Biochemist: The target is an HPt domain-containing protein from Bacteria, and the binder is a nanobody. Residues are numbered sequentially along each chain.
Target sequence: MGQIWTIDDLADRGFVVEDGLEMCAGDEELYLEVLEEALAEGEEKIPLLRRLYEQKDYEGYLVEVHGLKNAMRSIGANHLSEAAKIQEFAVKEQTYEKIDENVEALLLEYQDVVDTLKELFRS
Starting nanobody sequence: QVQLVESGGGLVQPGGSLRLSCVASGFTFPTLYDNWFRQAPGKEREFVAGVPSDIGRTYYADSVKGRFTVSRDDAKNTVYLQMNSLKPEDTGVYYCKRENRETGDSLWGQGTQVTVSS

Predicted starting complex, target first:
């Protein structure tokens, strides 16, 4: 596969690139650095979130979805940020059935973000 | 009244195909996430596929990736699940779910039976 990804290709994958760039004061090099950091974090956080959920460690889960919400918003991954926000509120409100219904979908969305970023940084 | 009604289930041989439909009636929300779930006898309900209304992405459980395709027809307020290369482990009741992405509230259909058997 000879396709080279750019920041503009992220928009086709559901990123609001303009929001992410604005968070970086328009600095594309900084945005790319933040995106690369998000990739590394996602590779670690996906299995962490799954373990916390499976162990019913909702206190730890809350911390991680709160962080996910903010991290995804900072890079323009707004759909995943909203999913994490819904999970965060469900923990705070103790509506655990809502968490059960949506956690797999959340993790699949997160994996898609990670896979997208892998394509962007593919060498 | 707002309802989700699934159809298209049935009995099919391994390797066969089915197409499920989920018709939503009533008003809709500005931002939606439509999903398919399934439940085999004695098992918990599991996510199968999802299609958001506001981005051009679809999501699939690993067990169905490459075999199932979820899509939506907004003019008909309908979500489809095309199921190819069906296996006995795909047997179960398939439910569609519509999530309001602003509130996290969801509506569920009553389900349609899919049986994959020789």
């Amino acid at each position: 596969m000879g396709q080279i990804w750019t920041i503009d290709d992220l928009a086709d994958r559901g990123f609001v690139v303009e929001d992410g760039l604005e968070m970086c004061a328009g600095d594309e090099e900084l945005y790319l650095e933040v995106l690369e950091e998000a990739l590394a974090e996602g590779e670690e956080k996906i299995p962490l979130l799954r373990r916390l959920y499976e162990q019913k460690d909702y206190e730890g889960y809350l911390v991680e979805v709160h962080g996910l919400k903010n991290a995804m918003r900072s890079i323009g991954a707004n759909h995943l940020s909203e999913a994490a926000k819904i999970q965060e509120f469900a923990v705070k409100e103790q509506t655990y059935e809502k968490i059960d219904e949506n956690v797999e979908a959340l993790l699949l969305e997160y994996q898609d973000v990670v896979d997208t970023l892998k394509e962007l940084f593919r060498s | 009244q707002v309802q989700l009604v699934e159809s298209g289930g049935g009995l099919v041989q391994p390797g066969g195909s089915l197409r499920l439909s989920c018709v939503a009636s009533g008003f809709t929300f500005p931002t939606l996430y439509d999903n398919w779930f399934r439940q085999a006898p004695g098992k918990e309900r599991e996510f199968v596929a999802g299609v958001p209304s506001d981005i051009g992405r679809t999501y699939y459980a690993d067990s169905v990736k490459g075999r199932f395709t979820v899509s939506r027809d907004d003019a008909k307020n309908t979500v489809y699940l095309q199921m190819n290369s069906l296996k006995p482990e795909d047997t179960g009741v398939y439910y569609c779910k519509r999530e309001n992405r602003e509130t996290g509230d969801s509506l569920w259909g009553q389900g349609t039976q899919v049986t994959v058997s020789s």

Structural biologist: Every structure and every binding outcome discussed here is computed, not measured in a laboratory.

Biochemist: Start with R57L, in the binder's CDR2. What happens when this positive side chain becomes a greasy one?

Structural biologist: The substitution is predicted to impair binding, so the parent sequence stays as it was. In the parent, the binder's R57 forms a salt bridge with the target's D112 and lies against the target's R13, a like charge close by. The model of the variant gives no reliable placement for L57, so its new contacts can't be read. A likely reason for the loss is that a bulky, greasy side chain suits this charged patch poorly.

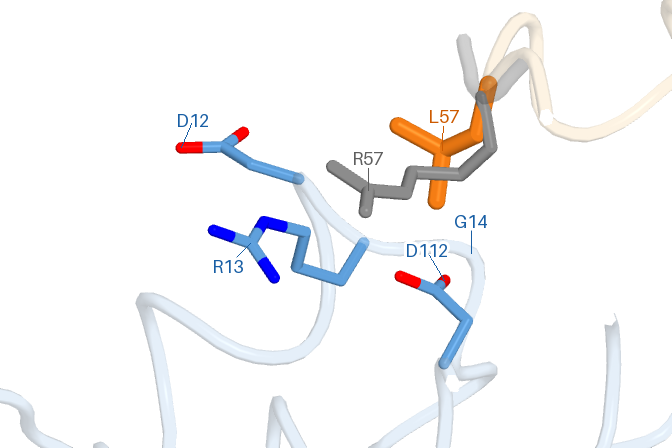
Close-up of R57L laid onto the earlier design's pose, with the old side chain gray, the new one orange and the target's D12, R13, G14 and D112 blue. Here and below, any dashes link polar atoms that lie close in one sampled model; the text counts only contacts that most of the models share.

Biochemist: Next is R101A, in CDR3. It cuts a long, charged side chain back to a methyl group. How does it fare?

Structural biologist: It is predicted to boost binding by a large margin, and A101 enters the parent sequence. That may look surprising, because the binder's R101 has plenty to lose: hydrogen bonds to the side chain and backbone of the target's H79, contact with A83, and a salt bridge with E109. A101 only grazes the target's E82 and I86. Meanwhile the binder's L32, in CDR1, gains contact with the target's H79 and A83, and its backbone hydrogen-bonds to H79. Perhaps removing the bulky arginine lets L32 settle there, a trade that would favor the greasy contact over the polar ones.

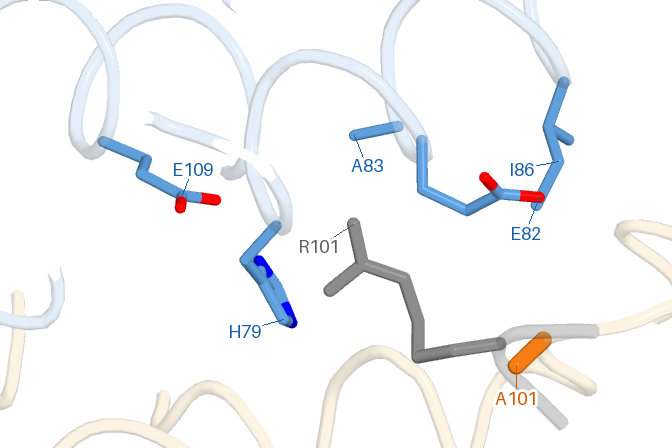
Close-up of R101A with the target's H79, E82, A83, I86 and E109.

Biochemist: Return to position 57 with R57K, which keeps the positive charge but changes the side chain's shape.

Structural biologist: This one is predicted to be neutral, and the parent sequence is unchanged. The binder's K57 still lies against the target's R13 and also touches D112, though the salt bridge seen with arginine is no longer listed. The binder's I55 loses its contact with the target's G14. Keeping the charge probably keeps the residue compatible with this polar patch.

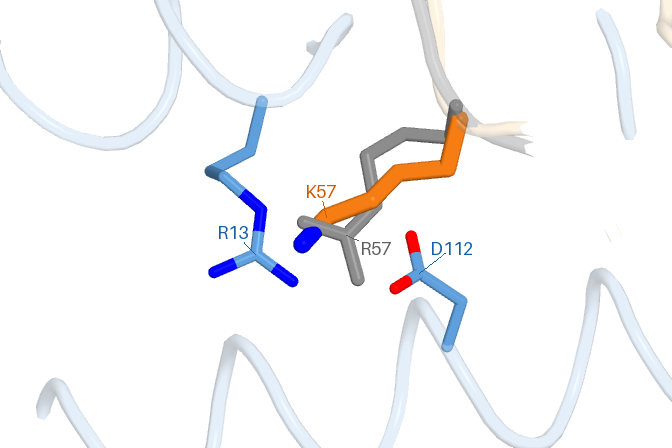
Close-up of R57K with the target's R13 and D112.

Biochemist: What does S106F do? It puts a large aromatic ring in CDR3 where there was a small polar residue.

Structural biologist: Predicted affinity falls, and S106 is retained. In the parent, the binder's S106 hydrogen-bonds to the target's E101. F106 gives that up and lies against E97, K98 and E101 instead, while the binder's R57 gains a hydrogen bond to the backbone of the target's R13. The extra contact doesn't pay off in the prediction, plausibly because an aromatic ring gains little from charged neighbors.

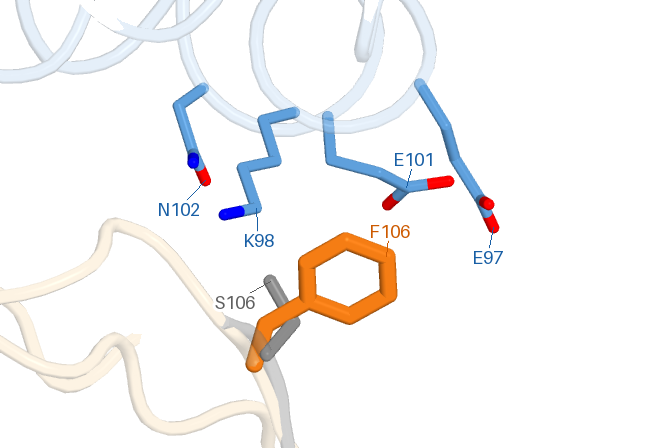
Close-up of S106F with the target's E97, K98, E101 and N102.

Biochemist: Now L32F, in CDR1. Both side chains are greasy, but phenylalanine is larger and aromatic.

Structural biologist: The variant scores far below the parent sequence in the predictions, and L32 stays. In the parent, the binder's L32 rests on the target's H79 and A83, and its backbone hydrogen-bonds to H79. With F32, the model doesn't settle on a dependable arrangement, so those contacts can't be assumed to survive. The larger ring may simply not fit the space that leucine fills.

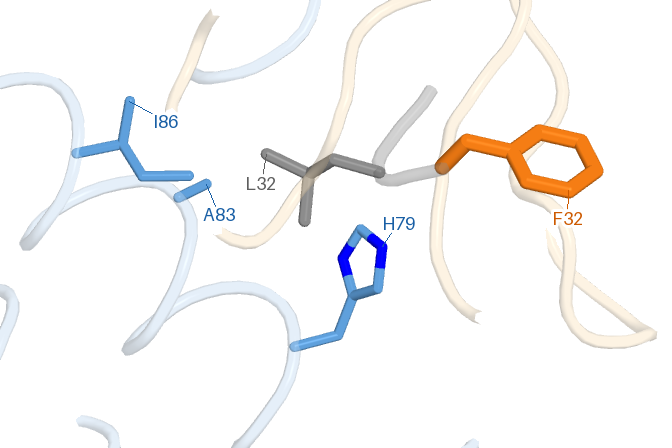
Close-up of L32F laid onto the earlier design's pose, with the target's H79, A83 and I86.

Biochemist: Consider D105K, a reversal of charge in CDR3.

Structural biologist: It is predicted to be deleterious, so D105 remains. The binder's D105 makes a salt bridge with the target's K98. K105 keeps only marginal contact with that lysine, and the likely reason for the loss is plain: two positive charges repel. The binder's L32 picks up contact with the target's I86, which evidently doesn't compensate.

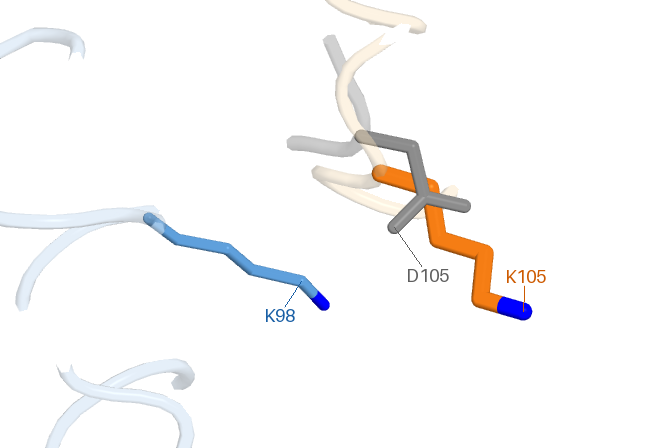
Close-up of D105K with the target's K98.

Biochemist: And E99Q, also in CDR3? The size hardly changes, but the negative charge goes.

Structural biologist: Predicted affinity rises, and Q99 joins A101 in the parent sequence. The binder's E99 touches the target's N102 and hydrogen-bonds to it; Q99 keeps the contact, but the hydrogen bond is no longer seen. The listed contacts therefore don't explain the gain. One possibility is that shedding a negative charge helps near the target's acidic E101.

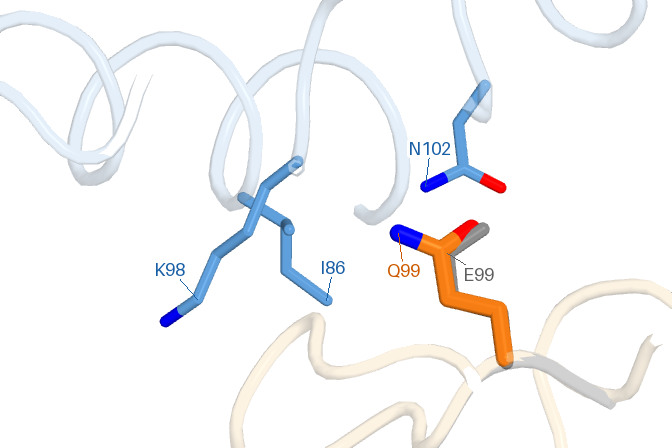
Close-up of E99Q with the target's I86, K98 and N102.

Biochemist: Take position 32 again, this time with L32N, a polar side chain of similar size to leucine.

Structural biologist: Binding is predicted to diminish sharply, and the parent sequence keeps L32. As before, what is at stake is the binder's contact with the target's H79 and A83, along with the backbone hydrogen bond to H79. The model can't place N32 with confidence either. Asparagine is polar, so it is probably a poor substitute for leucine's greasy contact with A83.

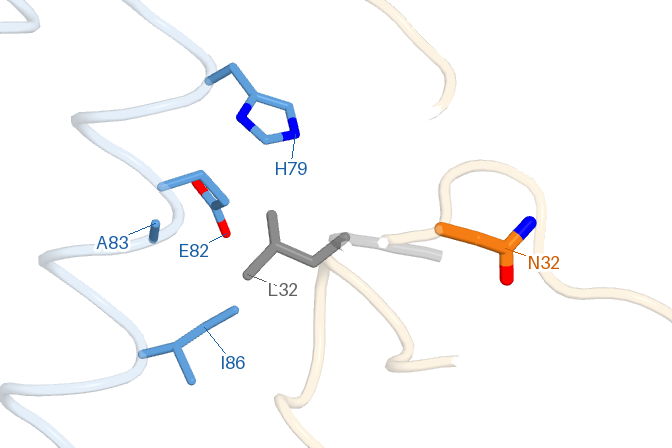
Close-up of L32N laid onto the earlier design's pose, with the target's H79, E82, A83 and I86.

Biochemist: How about I55L in CDR2, which swaps one greasy side chain for another of the same size?

Structural biologist: The predictions put it level with the parent sequence, which keeps I55. The binder's I55 touches the target's G14; L55 does the same and also reaches E109. Since size and greasiness are preserved, little change is a reasonable result.

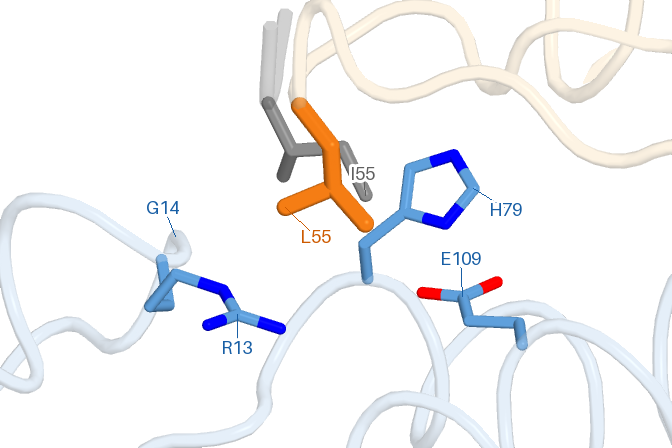
Close-up of I55L with the target's R13, G14, H79 and E109.

Biochemist: Try Q99W, which places a large aromatic side chain at the CDR3 position that now holds glutamine.

Structural biologist: The substitution is predicted to impair binding, and Q99 stays. This happens despite a broader set of contacts: the binder's Q99 touches only the target's N102, whereas W99 also meets A83, I86 and Q87. Around it, the binder's L32 gains contact with the target's E82, I55 with H79, and Y59 a hydrogen bond to D112, while P52 loses H79. Such widespread shifts suggest that the bulky ring disturbs the fit, though the contacts alone don't prove it.

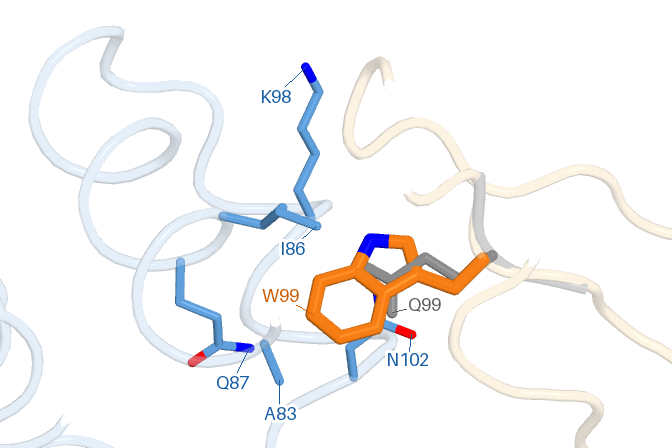
Close-up of Q99W with the target's A83, I86, Q87, K98 and N102.

Biochemist: What about Y33R in CDR1, an aromatic residue exchanged for a positively charged one?

Structural biologist: This variant scores below the parent sequence in the predictions, so Y33 is kept. The binder's Y33 lies against the target's H79, A83 and A105 and hydrogen-bonds to E109. R33 turns that last link into a salt bridge and still touches A105, but it loses H79 and A83. The aromatic surface lost there is probably worth more than the charge pairing gained.

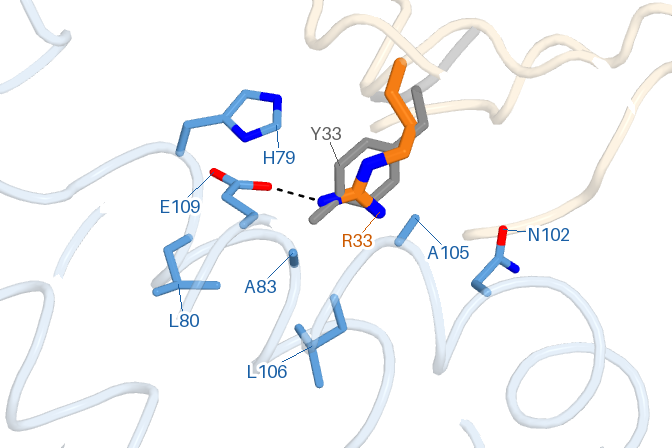
Close-up of Y33R with the target's H79, L80, A83, N102, A105, L106 and E109.

Biochemist: G56D adds a negative charge in CDR2, beside R57. Does it matter?

Structural biologist: It is predicted to be beneficial, and D56 is carried forward with A101 and Q99. Neither G56 nor D56 has a steady contact with the target, and no other contact changes, so the interface offers no explanation. The gain is best treated as an observation, not as evidence of a new bond.

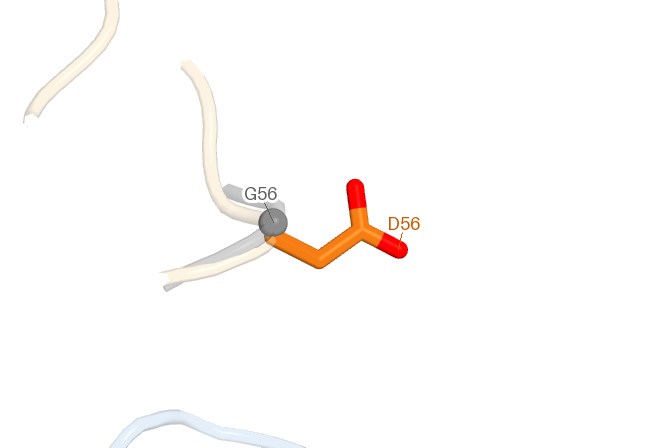
Close-up of G56D, where no target residue is close enough to be drawn.

Biochemist: Position 55 again, with I55H: a greasy side chain replaced by a more polar, aromatic one.

Structural biologist: Predicted affinity falls, and the parent sequence retains I55. The binder's H55 still touches the target's G14. Elsewhere, the binder's Y33 gains contact with the target's E109, and D54 with H79. Nothing listed is lost, so the contacts don't account for the drop; histidine's greater polarity is one possible cause, consistent with leucine being tolerated here.

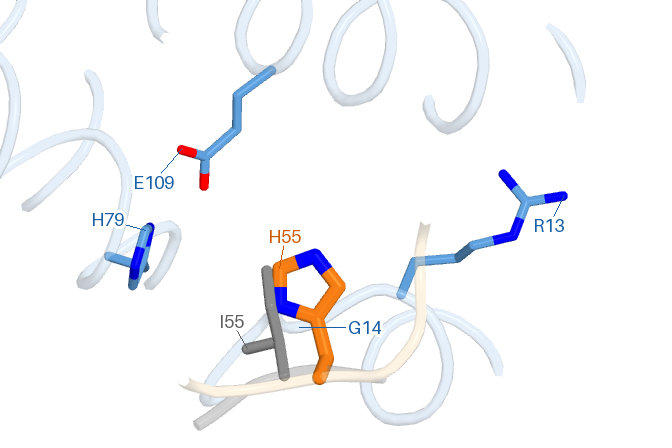
Close-up of I55H with the target's R13, G14, H79 and E109.

Biochemist: Now N35D in CDR1. The shape is nearly the same, but a negative charge appears.

Structural biologist: No real change is predicted, and N35 stays. At this position both residues make only marginal contact with the target's E101, N102 and A105. The binder's S106 gains a hydrogen bond to the target's N102, while K97 loses contact with E101. A residue so lightly engaged probably has little influence of its own.

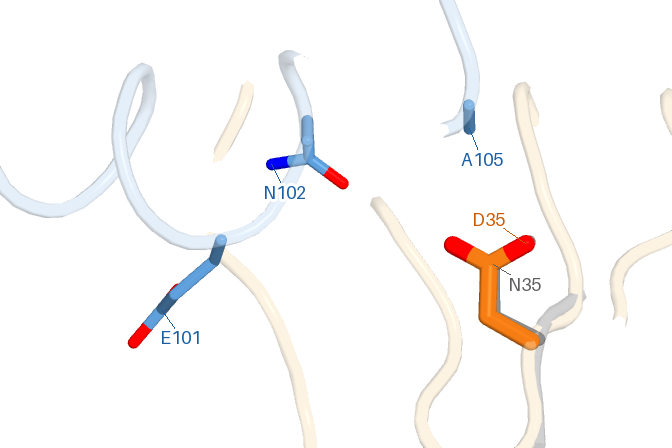
Close-up of N35D with the target's E101, N102 and A105.

Biochemist: R57A removes both the charge and most of the side chain at position 57. What follows?

Structural biologist: It is predicted to be neutral, and R57 remains in the parent sequence. The binder's A57 loses the salt bridge with the target's D112 and the contact with R13, keeping only a slight touch on D112. The arginine also sits near a like charge on R13, so its benefits and costs may roughly cancel. Small alanine avoids the greasy bulk of the earlier leucine, although that leucine was tried in a different parent sequence.

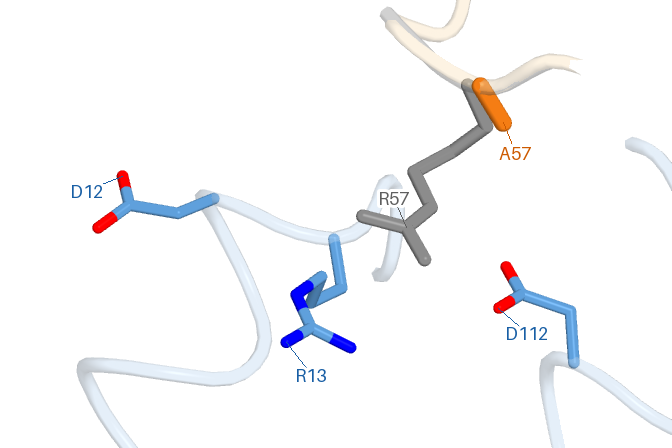
Close-up of R57A with the target's D12, R13 and D112.

Biochemist: G104N, in CDR3, gives a side chain to a residue that had none. How does that turn out?

Structural biologist: It is predicted to diminish binding, so G104 is kept. The binder's G104 only skims the target's I86, K98 and N102, while N104 makes firmer contact with I86 and K98. The binder's K97 also gains a hydrogen bond to the backbone of the target's E101, and Q99 one to N102. These gains don't explain the loss; a cost in loop flexibility is possible, since glycine is unusually flexible.

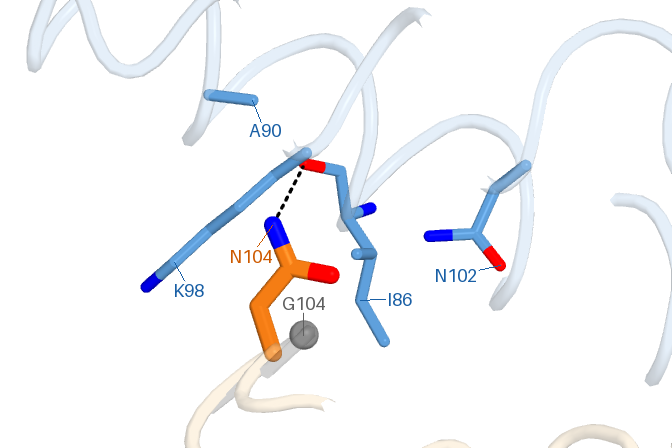
Close-up of G104N with the target's I86, A90, K98 and N102.

Biochemist: And A101S, which adds a small hydroxyl group in CDR3?

Structural biologist: The variant is predicted to be neutral, leaving A101 in place. The binder's A101 lightly touches the target's I86; S101 does so too and brushes E82, while L32 gains contact with E82. Both side chains are small, which probably explains why they are interchangeable here.

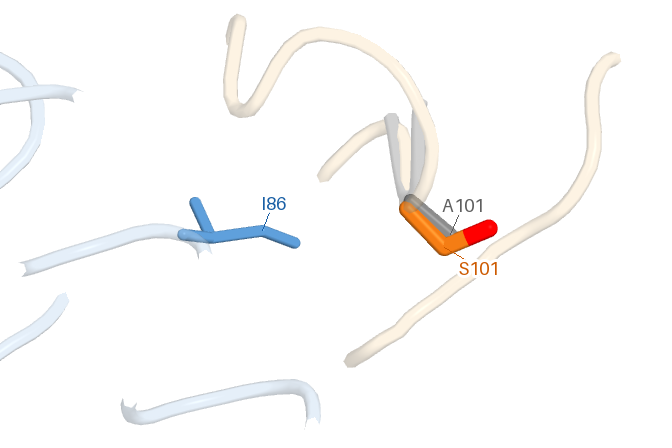
Close-up of A101S with the target's I86.

Biochemist: Which sequence is the best overall?

Structural biologist: It is the parent sequence carrying R101A, E99Q and G56D, and it is predicted to bind far better than the starting nanobody.
Best nanobody sequence: QVQLVESGGGLVQPGGSLRLSCVASGFTFPTLYDNWFRQAPGKEREFVAGVPSDIDRTYYADSVKGRFTVSRDDAKNTVYLQMNSLKPEDTGVYYCKRQNAETGDSLWGQGTQVTVSS

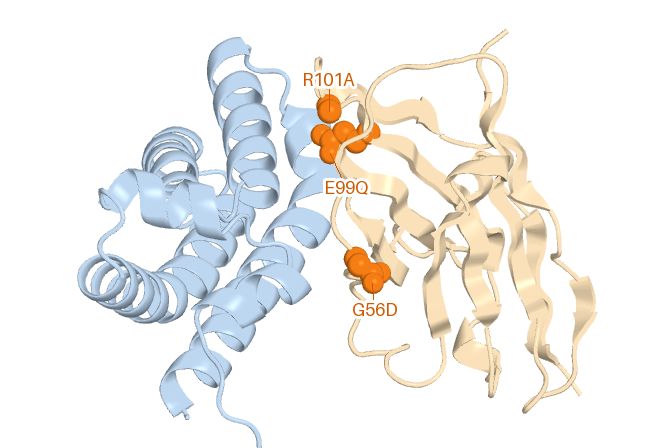
The whole final complex, with the target pale blue, the binder pale orange and the side chains that differ from the start shown as orange spheres.

Biochemist: So what does this target want from a binder?

Structural biologist: The predictions favor a greasy and aromatic center with well-matched polar contacts around it. At position 32, keep leucine against the target's H79 and A83; both the larger phenylalanine and the polar asparagine are predicted to be very costly. At 33, keep tyrosine, which combines aromatic contact with a hydrogen bond to E109. At 55, a greasy side chain is favored: isoleucine and leucine score alike, and histidine scores lower.

In CDR3, position 101 should be small, either alanine or serine. Position 99 favors glutamine over both glutamate and bulky tryptophan. Keep a negative charge at 105 to pair with the target's K98, small polar serine at 106 near E101, and glycine at 104.

Position 57 is more forgiving. Arginine, lysine and alanine are predicted to be about equal, so the salt bridge with D112 doesn't seem essential, but leucine is best avoided. Aspartate at 56 is favored for reasons the contacts don't show. The binder's F47, Y59 and W108 also line the modelled interface, against the target's E104, A105 and L108, L108, E109 and D112, and E101 respectively; they were never varied, so their importance is untested.

The broader lesson is that more contacts don't guarantee better predicted binding. Q99W and G104N both add them and score lower, while R101A gives up several and scores far higher. Favor fit and compatible chemistry over sheer contact, and avoid bulk in CDR3 or a positive charge facing K98.